The target is a putative ribonucleotide reductase from Carnobacteriaceae.

Target sequence: MANKINIIYISLNGNTKYFVECLSEYIEATKDIVVELLNIKDLKGETFPVDEPFVSFLPTYLNGGNGIHTGDKEVLTTRLGDFIVSNANFKFCYGIVGSGNRNFNNQFCLSAKQYAERFGFPLIDVFELRGTQSDVERIANLIINHHEEFLNEL

Starting minibinder sequence: QNPNFDPDQFFGVLFQLAEDLTPGQMKELKDKYNKFKAEKGTQPISPEEIFDIWVKFVREKGAMTLSDEDLQEVFEDFKDYFDNQ

Predicted starting complex, target first:
């Protein structure tokens, strides 16, 4: 049973920030759960031990990602991965949610998939741009279920 | 100017940042960048010139989601990333 959900994310153009704020509002309005949000960009590169379960949100920015040339190297958002590595924080991350623009074809949410492979946690779900209310409701349920599963396995 | 600076790579990353553009607008933005490259010929292209094209276009289409303060911070992060390649 989850009484608190920690969301640690990175947002540059505001789409991810908008989504997690809508998600937080939905969860807090419909469940007996407190949501805490942390945008890694606000830490300016600093890290600290989380020591509590969290889920991460990662928008997709890749080198040469224009839908014509295939780039697969993460750019601009690498600070999230650095935070997750730091202080062994990856031990408390139970999954990642990816976002992007389907106009980038095979590159859609590729960085989130790379994180899932790198750190061994699931890619929980994906959404486009700033998401829809349907995305919010779906992903809220998935996050809560993954959090409860993670707690049962500690 | 960093001699290893790749203006096409820099543009490609900015292109991804403007996620509220339609596919047609994305093509139009790419065409504007290619026209600018053609006009420059063999002259070097600066990060500032590319960013200016992008900002003006995204604002013109009503697709800008960033404040002026956020735009400056994004530009400095982009420039630092590509200057340290």

All structures were computer models, and the effects on binding were predicted from them rather than measured.

## Mutant 1: Y81H

Y81H replaced a tyrosine in the binder's fourth helix. The starting design had no reliable placement on the target, so Y81 had no assignable partners. The prediction was essentially unchanged. The mutant could not be placed either, and the start remained the parent sequence, meaning the best design so far.

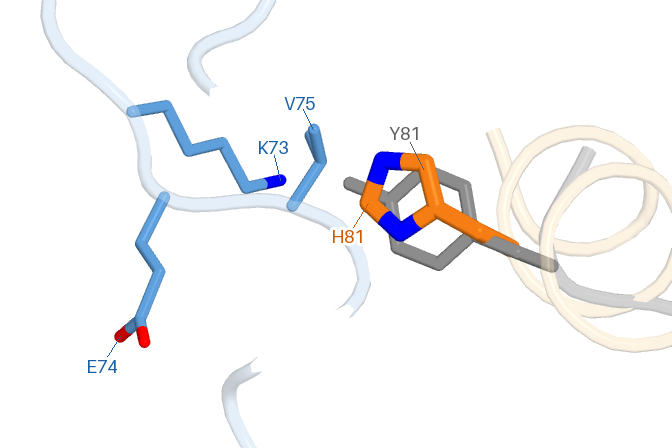
Binder mutation Y81H, with the old side chain in gray, the new one in orange and target K73, E74 and V75 in blue. Dashes in these pictures mark polar contacts in a single prediction; the discussion ignores those that don't recur across predictions.

## Mutant 2: V13Y+Y81D

V13Y+Y81D put an aromatic ring in helix 1 and an acid in helix 4, at positions whose contacts were unknown. The pair came out about level with the parent sequence and was dropped. Its binding mode remained uncertain.

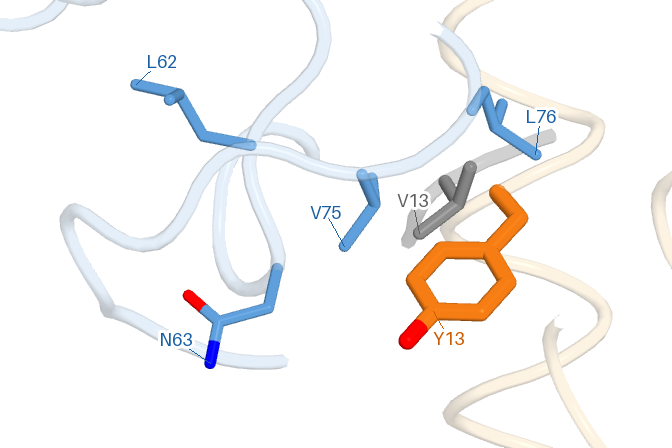
Binder mutation V13Y with target L62, N63, V75 and L76.

## Mutant 3: D77Q

D77Q neutralized a helix 4 aspartate that had no defined partner. Predicted binding hardly moved, and D77 stayed. With neither design docked convincingly, this said little about the value of the charge.

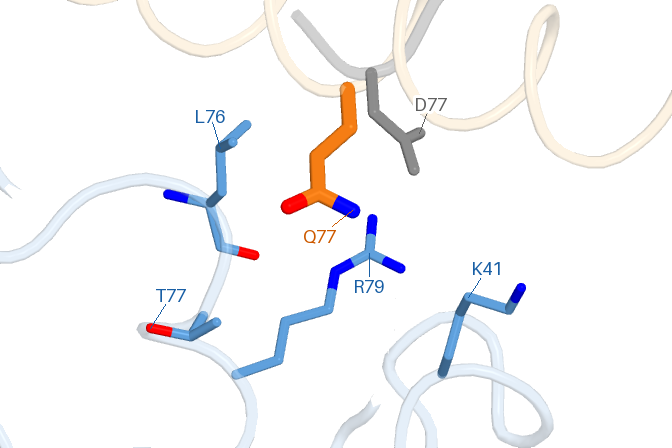
Binder mutation D77Q with target K41, L76, T77 and R79.

## Mutant 4: L17Y+M26F

L17Y+M26F introduced aromatic side chains into helices 1 and 2, again with no trustworthy contacts for the old residues. This mutant was a poorer predicted binder and was set aside. It had no settled orientation on the target, so neither the cause nor the responsible mutation could be identified.

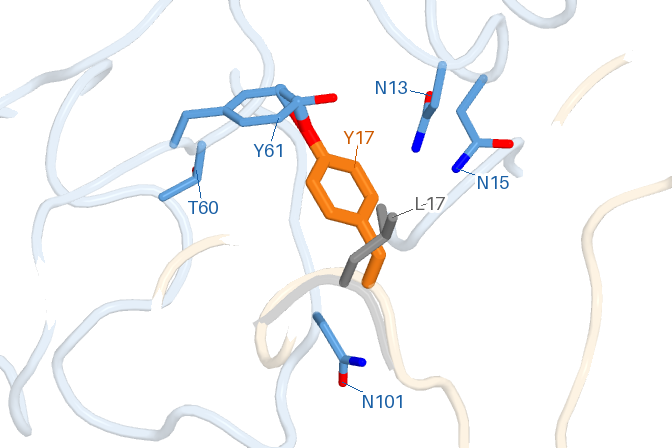
Binder mutation L17Y, with the old binder laid onto the new pose, beside target N13, N15, T60, Y61 and N101.

## Mutant 5: L66M

L66M exchanged a loop leucine, whose partners were undefined, for methionine. The mutant came out ahead in the prediction and became the parent sequence. The binder now had a credible position, with M66 lying against target N13. An unbranched, flexible side chain may have fitted this polar target loop more easily than leucine did.

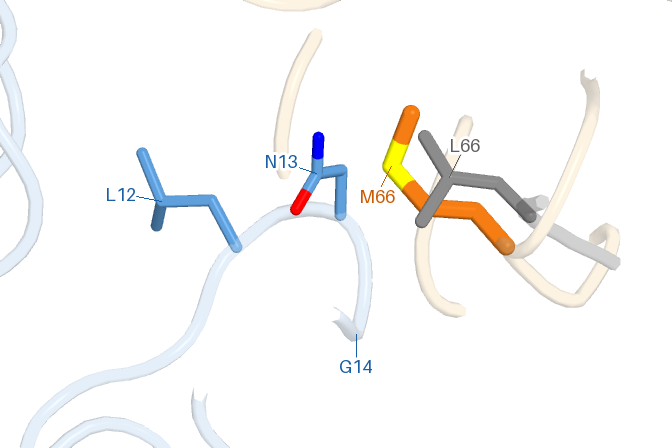
Binder mutation L66M with target L12, N13 and G14.

## Mutant 6: E73S+D77G

E73S+D77G removed two acids from helix 4, where E73 had rested against target K41 and D77 had formed a salt bridge with target R79. The pair was predicted to destabilize the complex and was not kept. The binder no longer docked in a well-defined way. Lost attraction to the basic patch was a plausible cause, as was glycine's tendency to loosen a helix, but the two mutations were not tested separately.

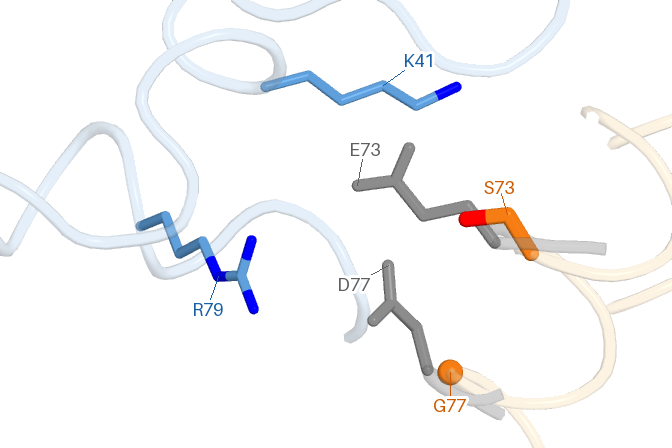
Binder mutations E73S+D77G with target K41 and R79.

## Mutant 7: K30Q

K30Q changed a helix 2 lysine that had leaned on target I68. It made no appreciable difference to the prediction, and K30 was retained. Glutamine found no consistent partner, which suggested that the lysine's contact had contributed little.

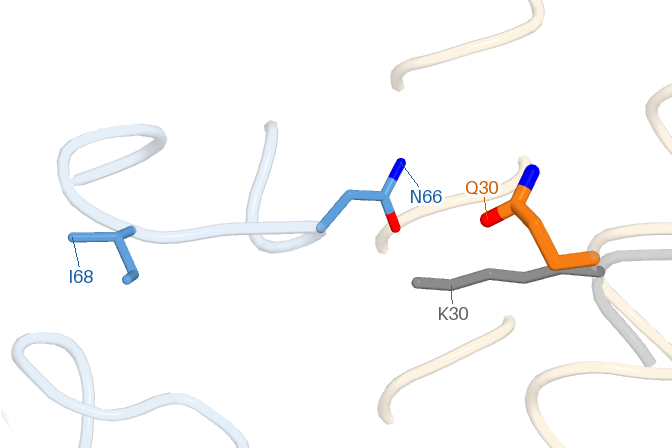
Binder mutation K30Q with target N66 and I68.

## Mutant 8: Q9G+F15L

Q9G+F15L shrank two helix 1 residues. Q9 had only grazed target N63, whereas F15 had packed against target N66 and F104. The result was a better predicted binder, and both mutations entered the parent sequence.

G9 still just reached N63, and L15 only brushed F104, but binder E19 gained a backbone hydrogen bond to target N101. Less bulk may have let the loop after helix 1 settle against the target, although neither mutation could be credited alone.

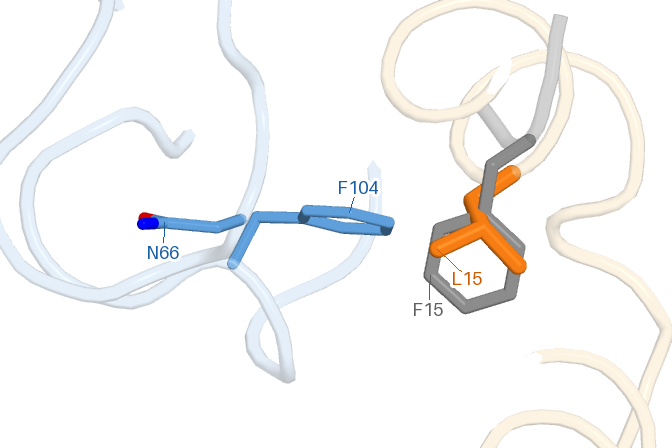
Binder mutation F15L with target N66 and F104.

## Mutant 9: E19F+T65N

E19F+T65N altered two loop residues. E19 had hydrogen-bonded to target N13 and N15, besides its backbone bond to N101 and its packing against N101 and L129. T65 had hydrogen-bonded to the backbone of target N13. The mutant fell behind in the prediction and was discarded.

F19 preserved the backbone bond and the packing but lost the bonds to N13 and N15, while N65 only skimmed target N13 and R130. The likely cost was the missing polar network, since a phenyl ring cannot replace a carboxylate as a partner for asparagine amides. Either mutation could have contributed.

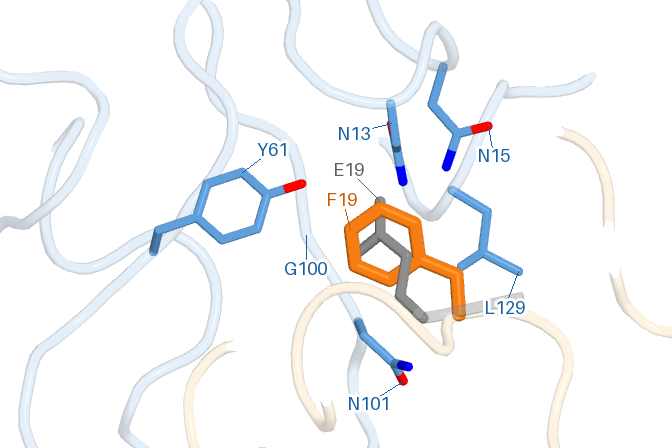
Binder mutation E19F with target N13, N15, Y61, G100, N101 and L129.

## Mutant 10: L17V

L17V shortened a helix 1 leucine that had sat against target Y61 and made a backbone hydrogen bond to target N13. Valine gave a poorer predicted binder, so leucine stayed. Both interactions survived, leaving no obvious explanation in the contacts. Valine's shorter reach or lower helix propensity may have been responsible.

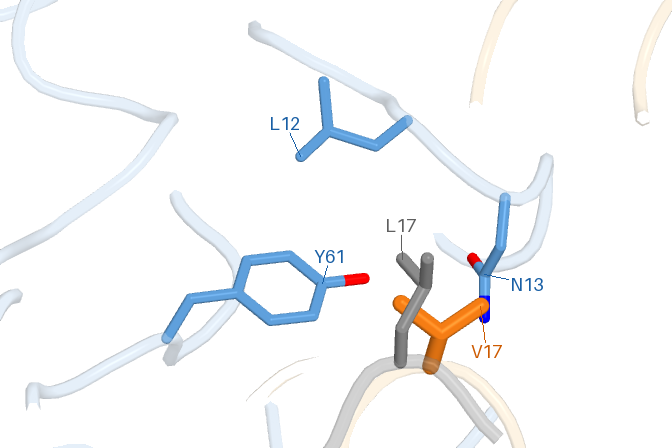
Binder mutation L17V with target L12, N13 and Y61.

## Mutant 11: V74K+F78I

V74K+F78I changed two hydrophobic residues of helix 4. V74 had made glancing contact with target L12 and K41, and F78 had packed against target L76. The prediction put this mutant behind the parent sequence, which was retained.

I78 still met L76. K74 lay against L12 but brought its positive charge close to target K41, and the salt bridge from binder D77 to target R79 disappeared. Repulsion seemed the simplest explanation, though a cost from isoleucine could not be excluded.

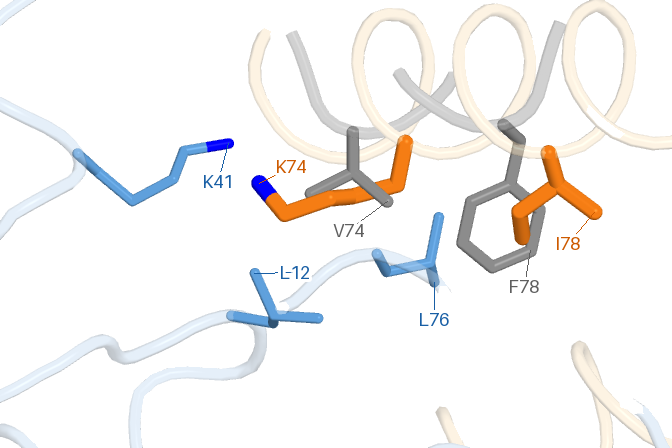
Binder mutations V74K+F78I with target L12, K41 and L76.

## Mutant 12: L15G

L15G removed the helix 1 side chain that had lightly touched target F104. It was predicted to destabilize the complex and was not carried forward.

G15 had no persistent target contact, and the interface shifted. Binder L17 and M66 picked up target L12, and binder Y81 reached target N63. However, binder V13 left target V75, binder M26 left F104, and E19 lost its backbone bond to target N101. Since leucine had been acceptable in place of phenylalanine, the position probably needed some bulk or helical stiffness rather than a ring.

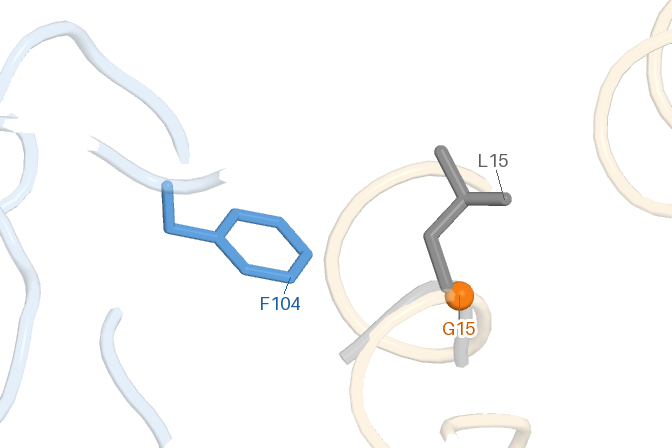
Binder mutation L15G with target F104.

## Mutant 13: D20F

D20F replaced a loop aspartate that had hydrogen-bonded to target N15. The mutant came out behind in the prediction, and D20 was kept.

F20 lost that bond and made only marginal contact with target N13. Binder L17 and Y81 gained packing against target L12 and K73, respectively, but E19 lost its backbone bond to target N101 and M26 lost target F104. The added packing apparently did not make up for disturbing the polar loop.

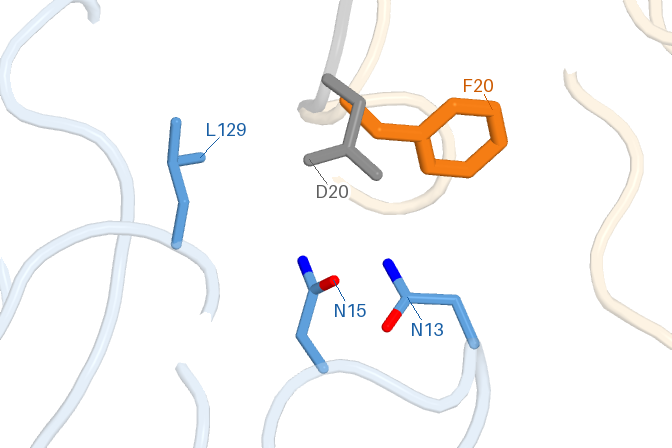
Binder mutation D20F with target N13, N15 and L129.

## Mutant 14: D77E+F78M

D77E+F78M lengthened the helix 4 acid that had paired with target R79 and replaced the neighboring ring that had rested on target L76. This was a far better predicted binder, and it became the parent sequence.

E77 kept the salt bridge and also packed against L76, while M78 maintained its own contact there. Binder L17 gained target L12 and L76, and the salt bridge to target K41 passed from binder E73 to D70. A longer acid and a more pliable hydrophobic residue may together have let helices 1 and 4 close around L76. Their separate contributions were not established.

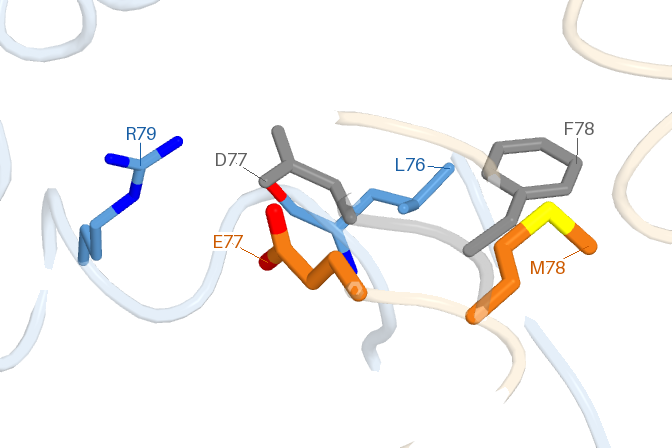
Binder mutations D77E+F78M with target L76 and R79.

## Mutant 15: P3L+D80E

P3L+D80E changed a proline in the N-terminal loop and an acid in helix 4, neither of which had consistently touched the target. The mutant was about as good a predicted binder as the parent sequence and was not adopted. The new residues did not engage the target either, which probably explained the lack of effect.

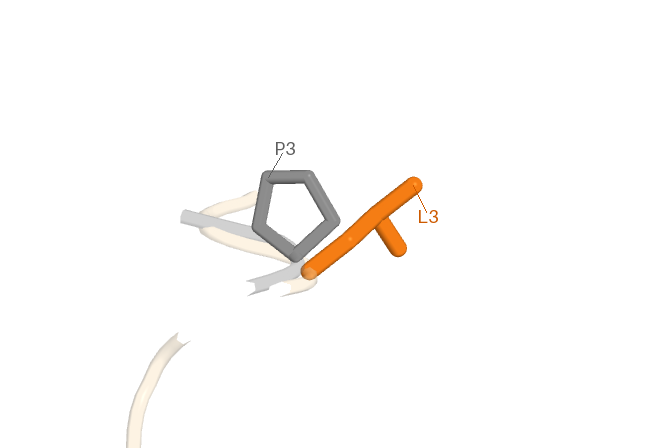
Binder mutation P3L, with no target residue near enough to be drawn.

## Mutant 16: D20T

D20T put a small, neutral polar residue in place of the loop aspartate bonded to target N15. The mutation was predicted to destabilize the complex and was rejected.

T20 only brushed N15, the E19 backbone bond to target N101 was lost, and binder F82 came away from target N63. Threonine and phenylalanine had both lost the same hydrogen bonds, suggesting that aspartate's carboxylate helped hold this loop in place.

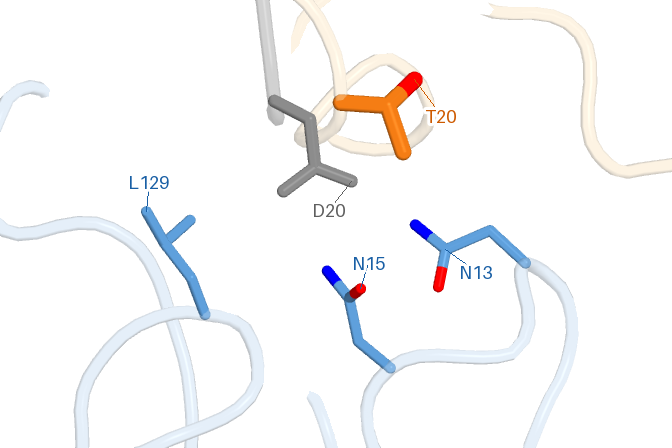
Binder mutation D20T with target N13, N15 and L129.

## The final design and the target's preferences

Mutant 14 was the best design overall and a far better predicted binder than the start. It carried Q9G+F15L+L66M+D77E+F78M, and its interface was modelled with confidence.

Final sequence: QNPNFDPDGFFGVLLQLAEDLTPGQMKELKDKYNKFKAEKGTQPISPEEIFDIWVKFVREKGAMTMSDEDLQEVFEEMKDYFDNQ

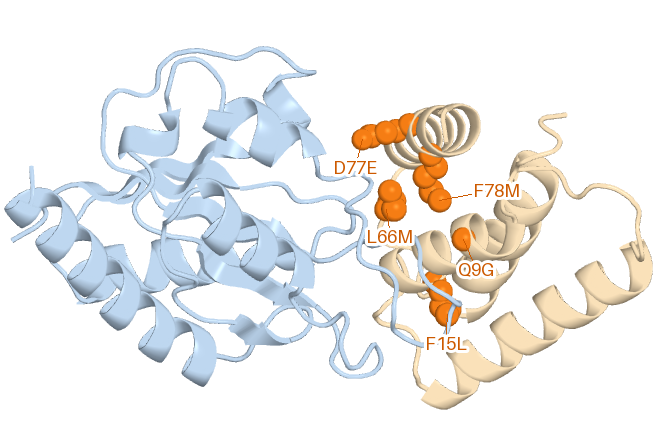
The whole final complex, with the target in pale blue, the binder in pale orange and the side chains that differ from the start as orange spheres.

The predictions favored hydrophobic packing around target L76, supplied by binder V13, L17, V74, M78 and the stem of E77. Leucine was preferred to valine at position 17, where it also reached target L12 and Y61. Binder L15, Q16 and M26 covered target F104, and binder Y81 and F82 met target N63, although most of these were not tested singly in a well-defined complex.

The target's asparagine-rich loop favored hydrogen-bonding partners: binder E19 for N13 and N15, D20 for N15, and T65 for the N13 backbone. Beside them, methionine was preferred to leucine at binder position 66. The basic target residues K41, K44 and R79 were matched by the helix 4 acids D70, E73 and E77, respectively.

The predictions disfavored glycine at binder position 15 and either replacement of D20. With less certainty, because the mutations came in pairs, they also argued against aromatic residues at 17, 19 and 26, a positive charge at 74, and stripping the acids from 73 and 77.